Variants of a Minibinder against a Bacterial Ig-like Domain

The target is the Bacterial Ig-like domain-containing protein from Elusimicrobiota bacterium. The complexes described here, and every judgement of binding, were computed and not measured.

Target sequence: MPKILEREQFNATQLSVDYPQQGERVISPQYTLRLSAPEGAKNVEVSIDQGDWRCCRQADGHWWYDWSGYDNGEHEIVARIETQEGGKISSEPHEFFVQL

Starting binder sequence: SNEFRGMSEAELVAELMRLFEEMAEVYPEEVVEQFQRQFEAPSAAGSRAEAIEMTIEDIRFYMRRAQ

Predicted complex (target, then binder):
Amino acid sequence: MPKILEREQFNATQLSVDYPQQGERVISPQYTLRLSAPEGAKNVEVSIDQGDWRCCRQADGHWWYDWSGYDNGEHEIVARIETQEGGKISSEPHEFFVQL
Amino acid sequence: SNEFRGMSEAELVAELMRLFEEMAEVYPEEVVEQFQRQFEAPSAAGSRAEAIEMTIEDIRFYMRRAQ
């Protein structure tokens, strides 16, 4: 019988915001975020500017979120993943800016 | 505008590629790459044609403001 509880230690550095890149200038009125998470991550969420947590969709080995309706200026994204125990592990803030 | 009415997905891709070429003559590589990444991102629930149309519209919006 395999282990009932698989302790999967997610390192926060394995959870990252790939796009936009750190310091990138977002110039489009719509932008699809791309995130990377460790294999086995169940729910990847993002919070933009300390807002509500939004679920990302999994596709092509990455996680994605369609973002629009944002203002010019500095923004930050925090990603988080849900562990099998129901806890959450968050990334460091990821900073960039929008210049429409 | 009804620019996209009657266009096939292949025709939409061709128009998008033409826009990428036009942009590459005028704008920094980083600008073109950002729109290319938007085009290459997997679509959510919409059709691929709809995603391409949105990218074309976003490019045109950018080009109008950069003039």

1. The first variant of the starting design, which serves as the initial working design, carries the mutations Q34V, D58N and Y62W. Q34, on binder helix 2, hydrogen-bonds to target E24 and to the backbone of target R25 and I27, and lies against V26, I27 and Y31. On helix 3, D58 contacts P29 and hydrogen-bonds to Q30, while Y62 contacts I27. The variant probably binds much less strongly, and the working design is kept. The model gives no reliable placement for the new side chains. One likely reason is that valine, having no polar group, cannot replace the hydrogen bonds of Q34.

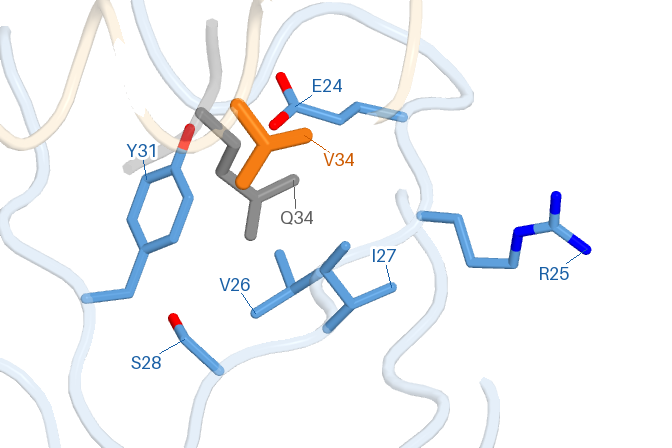
Close-up of Q34V, with the old side chain in gray, the new one in orange and target residues E24, R25, V26, I27, S28 and Y31 in blue. Dashes in these pictures mark polar contacts in a single prediction; the discussion ignores those that don't recur across predictions.

2. The second variant carries V31M, Q34K, F61Y and R65W. Besides the Q34 contacts already described, the mutations alter V31, which sits on target I27, F61, which sits on P29, and R65, which lies along L100. If the working design is given these four mutations, it will likely bind the target much worse, so none is retained. The binding pose is too uncertain to assign new contacts. Lysine can give hydrogen bonds but not receive them, whereas glutamine can do both, which may be part of the difficulty at position 34.

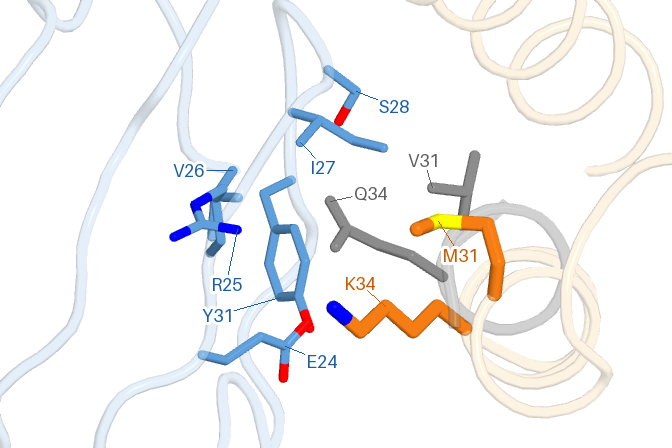
Close-up of Q34K and V31M, with target residues E24, R25, V26, I27, S28 and Y31.

3. The third variant pairs Q34M with F35L. The neighbouring residues differ in role: Q34 makes the polar contacts with E24, R25 and I27, and F35 covers I27 and S28 of the target. The modelled complex suggests that the pair, versus the working design, loosens binding greatly, and the working design stands. No dependable contacts can be read for either new residue. Methionine is close to glutamine in length but cannot form its hydrogen bonds, a plausible cause, though F35L is not tested separately here.

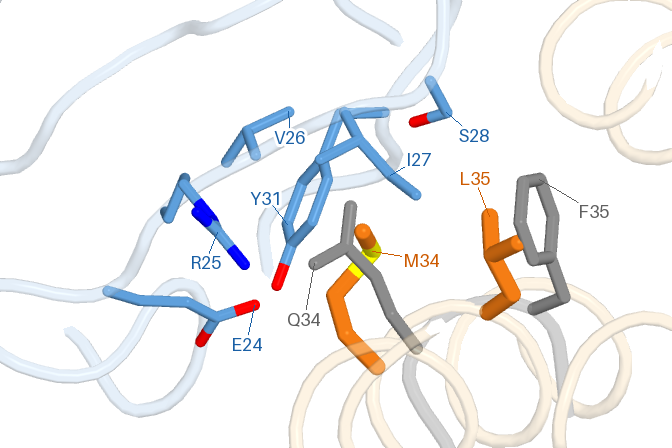
Close-up of Q34M and F35L, with target residues E24, R25, V26, I27, S28 and Y31.

4. The fourth variant combines F35A, A41L, A44V and R65N. In the working design F35 contacts I27 and S28, A41 rests on T32 and W64, A44 touches R57, and R65 reaches L100. Relative to the working design, this combination is predicted to make the interaction with the target much weaker, and it is set aside. The new side chains cannot be placed with confidence. The changes of size may matter: F35A removes bulk beside I27, while A41L adds it beside W64. The four effects cannot be separated.

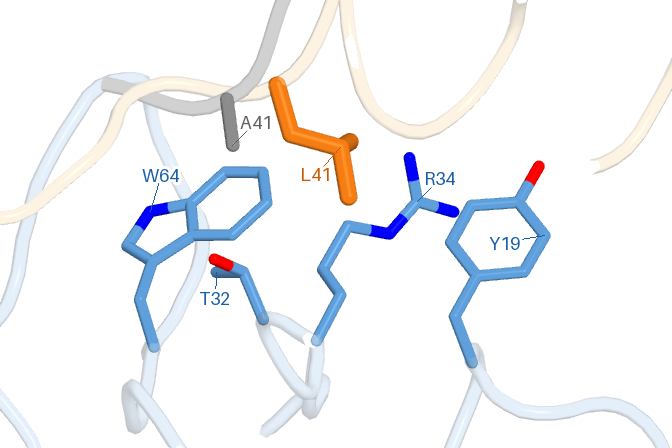
Close-up of A41L, with target residues Y19, T32, R34 and W64.

5. The fifth variant carries Q34K, F35L, Q38M and D58S. Q38, one helical turn beyond Q34, hydrogen-bonds to target S28; the other three positions hold the contacts with E24, R25, I27, S28, P29 and Q30 given above. The binder bearing these mutations is predicted to underperform the working design by a wide margin, and the latter is retained. The altered interface is not resolved reliably. Methionine at 38 cannot hydrogen-bond to S28 as glutamine does, which may contribute alongside the changes at the other positions.

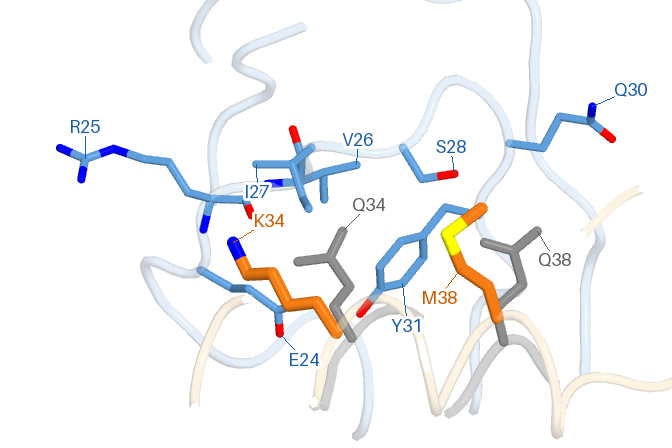
Close-up of Q34K and Q38M, the variant laid onto the earlier design's pose, with target residues E24, R25, V26, I27, S28, Q30 and Y31.

6. The sixth variant introduces R37D, Q38F and Y62L. R37 forms a salt bridge with target E24, hydrogen-bonds to Y31 and lies against Y19. Q38 hydrogen-bonds to S28, and Y62 contacts I27. The variant probably binds far less strongly, and its mutations are not carried forward. No trustworthy new contacts emerge. The charge reversal at 37 offers a likely reason, since aspartate would repel E24 where arginine attracts it, but the other two mutations may also contribute.

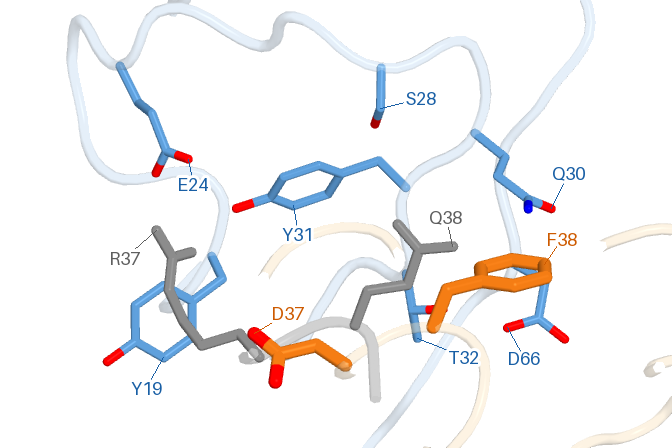
Close-up of Q38F and R37D, with target residues Y19, E24, S28, Q30, Y31, T32 and D66.

7. The seventh variant carries V31T, Q34E, A44R and D58E. These mutations touch the V31 contact with I27, the Q34 hydrogen bonds to E24, R25 and I27, the A44 contact with R57, and the D58 contacts with P29 and Q30. If the binder is given all four, it will likely bind the target much worse, so the working design is unchanged. The pose of the mutated interface remains unclear. Two of the mutations bring like charges together, glutamate 34 near target E24 and arginine 44 near target R57, and repulsion is a reasonable inference.

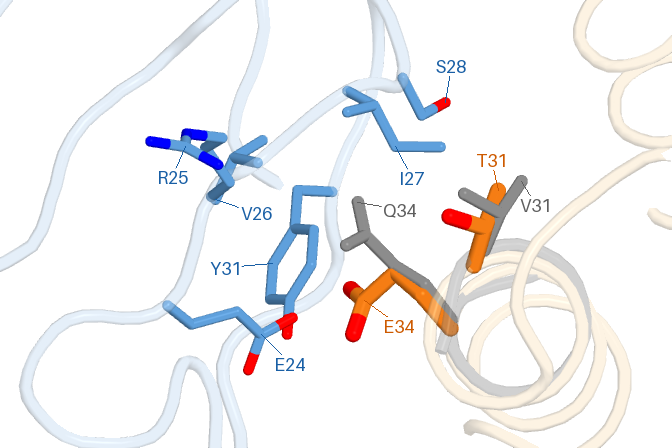
Close-up of Q34E and V31T, the variant laid onto the earlier design's pose, with target residues E24, R25, V26, I27, S28 and Y31.

8. The eighth variant makes two charge-preserving mutations on helix 3, D58E and R65K. D58 contacts P29 and hydrogen-bonds to Q30, and R65 lies along L100. The modelled complex suggests that the pair loosens binding to the target greatly, and neither mutation is adopted. Here the contacts can be read: E58 hydrogen-bonds to S28 in place of the D58 contacts, K65 remains on L100, and Q38 loses its hydrogen bond to S28. The extra length of glutamate may redirect the acid from Q30 to S28, although these changes seem small beside the predicted loss.

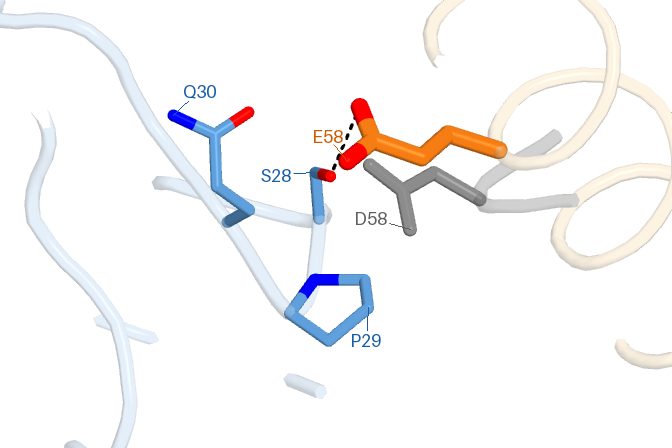
Close-up of D58E, with target residues S28, P29 and Q30.

9. The ninth variant carries F35W, P42Y, S43D and F61N. P42 lies against A59, D60 and W64 of the target, and its backbone hydrogen-bonds to R57. S43 is near R57 without a firm contact, F35 covers I27 and S28, and F61 covers P29. Relative to the working design, these mutations are predicted to make the interaction much weaker, and they are discarded. The model does not settle on a reliable interface. The larger aromatic rings at 35 and 42 may not fit where the smaller residues did, but F61N could equally matter.

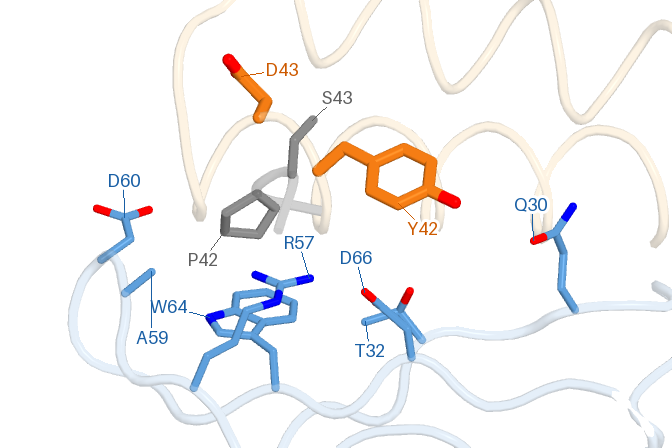
Close-up of P42Y and S43D, with target residues Q30, T32, R57, A59, D60, W64 and D66.

10. The tenth variant pairs F61I with R65H, both on helix 3. F61 contacts target P29, and R65 contacts L100 near the end of the target chain. The binder bearing the pair is predicted to underperform the working design, which is therefore kept. I61 still rests on P29, whereas H65 makes no lasting contact with the target. Histidine is shorter than arginine, which may explain the lost contact with L100; whether that loss accounts for the weaker prediction is not isolated.

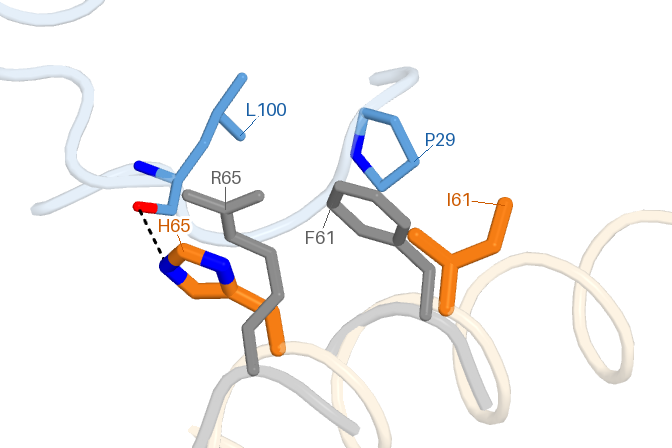
Close-up of R65H and F61I, with target residues P29 and L100.

11. The eleventh variant carries F35D, P42M, S43R and D58Y. The residues replaced are F35 on I27 and S28, P42 on A59, D60 and W64, S43 near R57, and D58 at P29 and Q30. The variant probably binds much less strongly, and the working design remains as it was. None of the new residues is placed dependably. Aspartate at 35 would set a charge against the greasy side chain of I27, one probable penalty among four simultaneous changes.

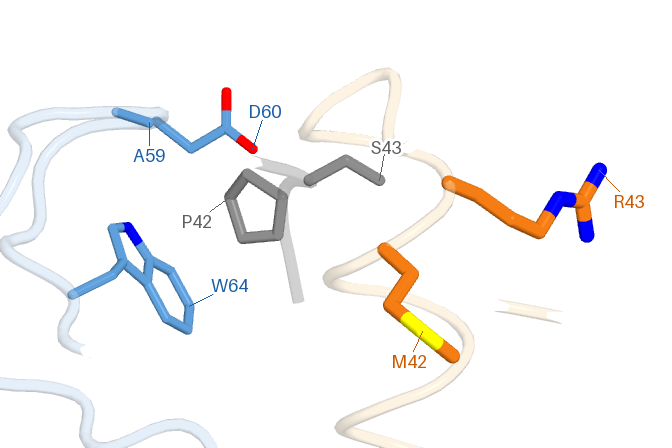
Close-up of P42M and S43R, the variant laid onto the earlier design's pose, with target residues A59, D60 and W64.

12. The twelfth variant carries A41K, P42K, D58H and Y62F. A41 contacts T32 and W64, P42 contacts A59, D60 and W64 and hydrogen-bonds through its backbone to R57, D58 holds P29 and Q30, and Y62 touches I27. If the working design is given these mutations, it will likely bind the target far worse, and it is left unaltered. No clear set of contacts replaces the old one. A long, charged lysine at 41 is probably a poor substitute for a small alanine beside W64, though the other mutations confound the comparison.

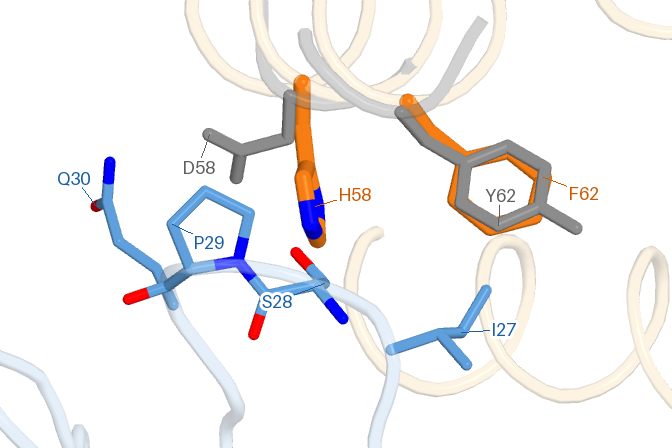
Close-up of D58H and Y62F, the variant laid onto the earlier design's pose, with target residues I27, S28, P29 and Q30.

13. The thirteenth variant carries D58S and I59V. D58 contacts P29 and hydrogen-bonds to Q30; its neighbour I59 has no lasting contact with the target. The modelled complex suggests that the pair, versus the working design, tightens binding to the target. Both mutations are carried forward, so S58 and V59 enter the working design. S58 keeps the contact with P29 and the hydrogen bond to Q30, and V59 still touches nothing on the target. The contacts therefore do not explain the gain.

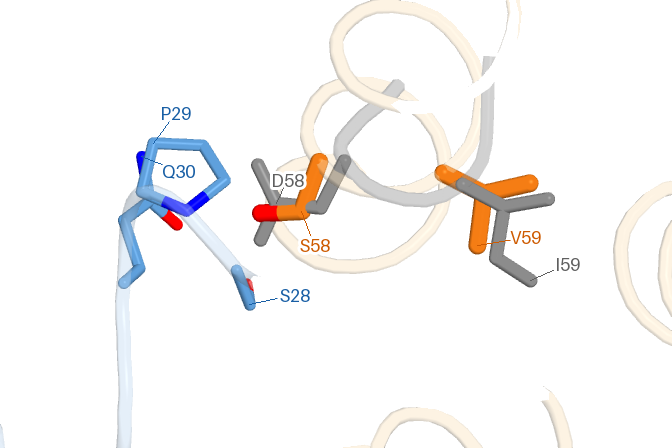
Close-up of D58S and I59V, with target residues S28, P29 and Q30.

14. The fourteenth variant carries P42R, A49R and S58D, the last restoring the original aspartate. P42 contacts A59, D60 and W64 and hydrogen-bonds through its backbone to R57, S58 holds P29 and Q30, and A49 lies away from the target. Relative to the working design, the three mutations are predicted to make the interaction stronger, and all are adopted. The side chain of R42 hydrogen-bonds to the backbone of Q30, D58 bonds to both S28 and Q30, A44 moves onto D60 and W64, and the backbone of A45 now bonds to R57. R37 loses its hydrogen bond to Y31, A41 its contact with T32, and M54 its contact with Q30. The long, polar arginine at 42 may help by reaching Q30, but its share of the gain is not isolated.

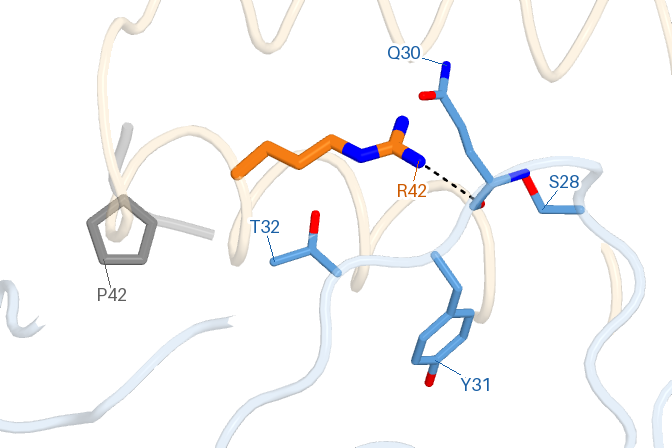
Close-up of P42R, the old binder laid onto the new pose, with target residues S28, Q30, Y31 and T32.

15. The fifteenth variant carries F35L, M54L, R60Q and F61L. F35 covers I27 and S28, F61 covers P29, M54 is close to Q30 without a firm contact, and R60 does not touch the target. The binder bearing these mutations is predicted to outperform the working design, and all four are carried forward. L35 stays on I27, L61 stays on P29, and L54 gains a contact with Q30. R65 also gains one with L100, while D58 exchanges its hydrogen bond to S28 for a packing contact and leaves P29. Leucine probably suits 35 and 61 because it remains nonpolar, but no single mutation can be credited.

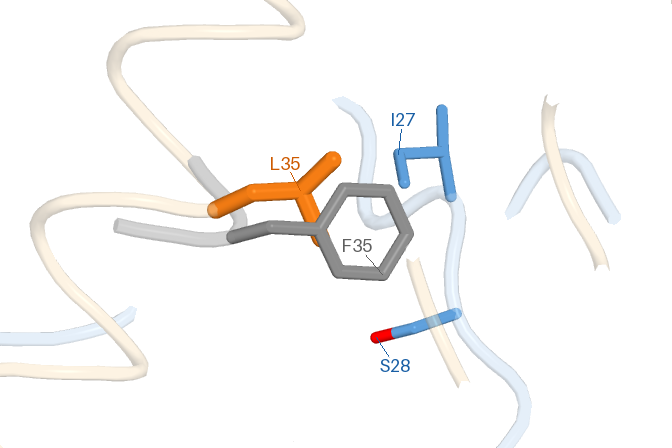
Close-up of F35L, with target residues I27 and S28.

16. The sixteenth variant carries R42L and D58Y. In the working design the side chain of R42 hydrogen-bonds to the backbone of target Q30, and D58 contacts S28 and hydrogen-bonds to Q30. The variant probably binds much less strongly, and R42 and D58 are retained. The resulting interface cannot be read with confidence. Leucine cannot form the hydrogen bond that R42 makes, which is a likely part of the loss, with the bulkier tyrosine at 58 a second candidate.

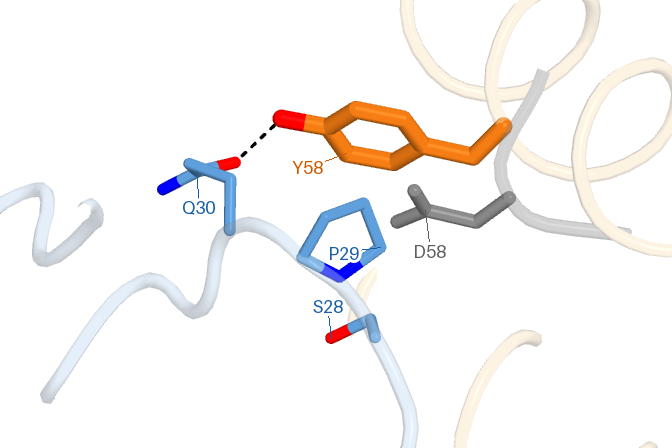
Close-up of D58Y, with target residues S28, P29 and Q30.

17. The seventeenth variant carries R37F and A41W. R37 now contacts Y19, hydrogen-bonds to Q21 and keeps its salt bridge with E24, while A41 lies against Y19 and W64. If the working design is given this pair, it will likely bind the target much worse, and neither mutation is accepted. The predicted pose is not dependable enough to name new contacts. Phenylalanine has no charge with which to pair E24, and tryptophan is far larger than alanine; either change could plausibly be responsible.

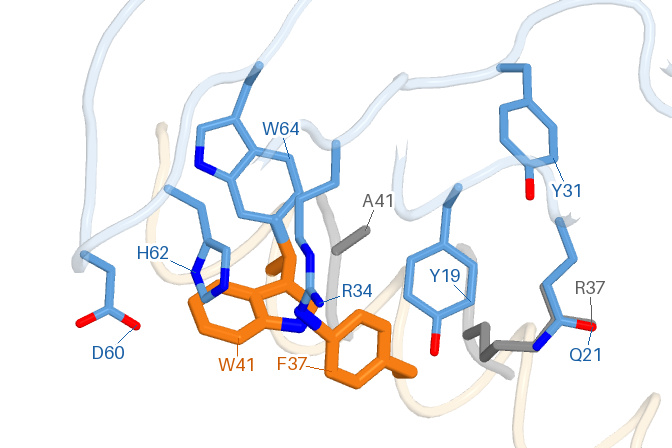
Close-up of A41W and R37F, with target residues Y19, Q21, Y31, R34, D60, H62 and W64.

18. The eighteenth variant carries V31I, Q38V, A45R and R65V. V31 contacts I27 and R65 contacts L100. Q38 lies on Y31 and T32, its side chain hydrogen-bonding to the backbone of T32, and A45 rests on W64 with a backbone hydrogen bond to R57. The modelled complex suggests that these mutations loosen binding to the target greatly, and the working design is preserved. The new contacts remain undetermined. Valine cannot supply the hydrogen bond of Q38, and a long arginine may crowd the site of A45; the two effects are not separated.

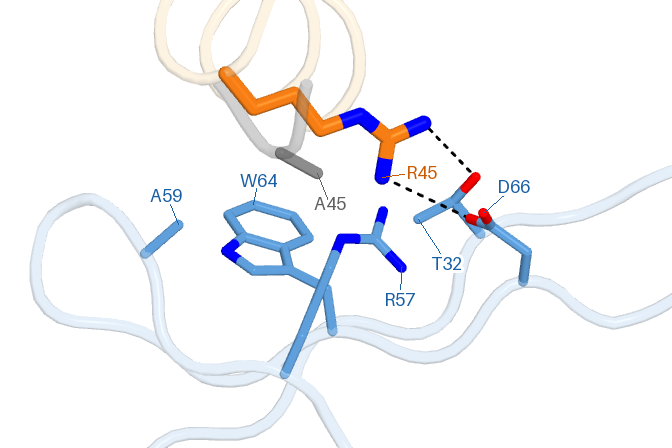
Close-up of A45R, with target residues T32, R57, A59, W64 and D66.

19. The nineteenth variant carries L61R and R65A. L61 contacts P29, and R65 contacts L100. Relative to the working design, the pair is predicted to make the interaction neither stronger nor weaker, and the working design is kept. R61 still rests on P29, A65 no longer reaches the target, and D58 regains a hydrogen bond to S28. The long arginine side chain can apparently cover P29 as leucine does, and the changes elsewhere may offset the lost contact with L100.

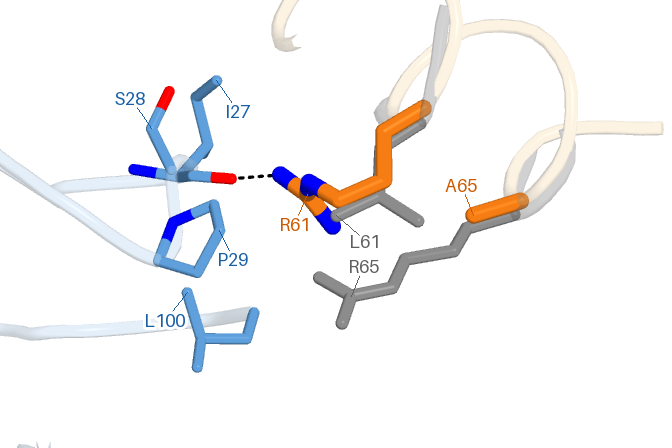
Close-up of L61R and R65A, with target residues I27, S28, P29 and L100.

The best design overall is the fifteenth variant, predicted to bind far better than the starting design. It differs from the start by F35L, P42R, A49R, M54L, I59V, R60Q and F61L.

Final binder sequence: SNEFRGMSEAELVAELMRLFEEMAEVYPEEVVEQLQRQFEARSAAGSRREAIELTIEDVQLYMRRAQ

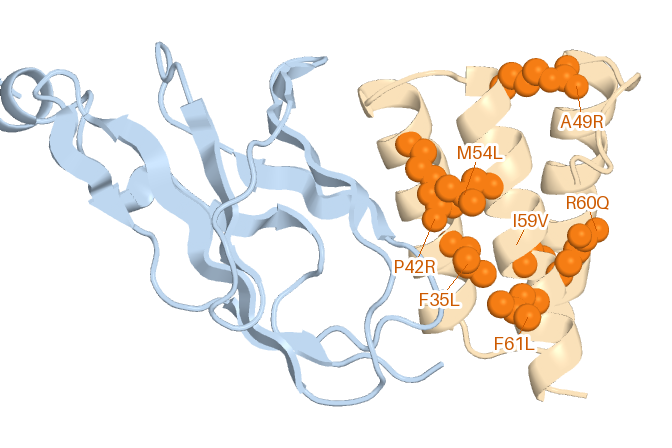
The whole final complex, with the target in pale blue, the binder in pale orange and the side chains that differ from the start as orange spheres.

The predictions favor a binder whose helix 2 carries most of the interface. Position 34 should remain glutamine, which bonds to E24 and the backbone of R25 and I27; valine, methionine, lysine and glutamate all appear only in much weaker variants. Position 37 favors arginine, opposite E24, and position 38 a polar glutamine. Positions 41, 44 and 45 favor alanine near W64, and larger residues there are best avoided. Position 42 accepts arginine, which reaches Q30, whereas lysine, leucine, methionine and tyrosine occur only in losing combinations.

Nonpolar side chains suit I27 and P29: valine at 31, leucine at 35 and, on helix 3, leucine at 61, where arginine is also tolerated. Position 58 needs a short polar residue, aspartate or serine, to bond to Q30; glutamate and tyrosine each fail twice. Tyrosine at 62 is best left in place, while the contact of R65 with L100 seems dispensable, at least alongside L61R. Nearly all of these mutations were tried in groups, so the preferences at individual positions remain provisional.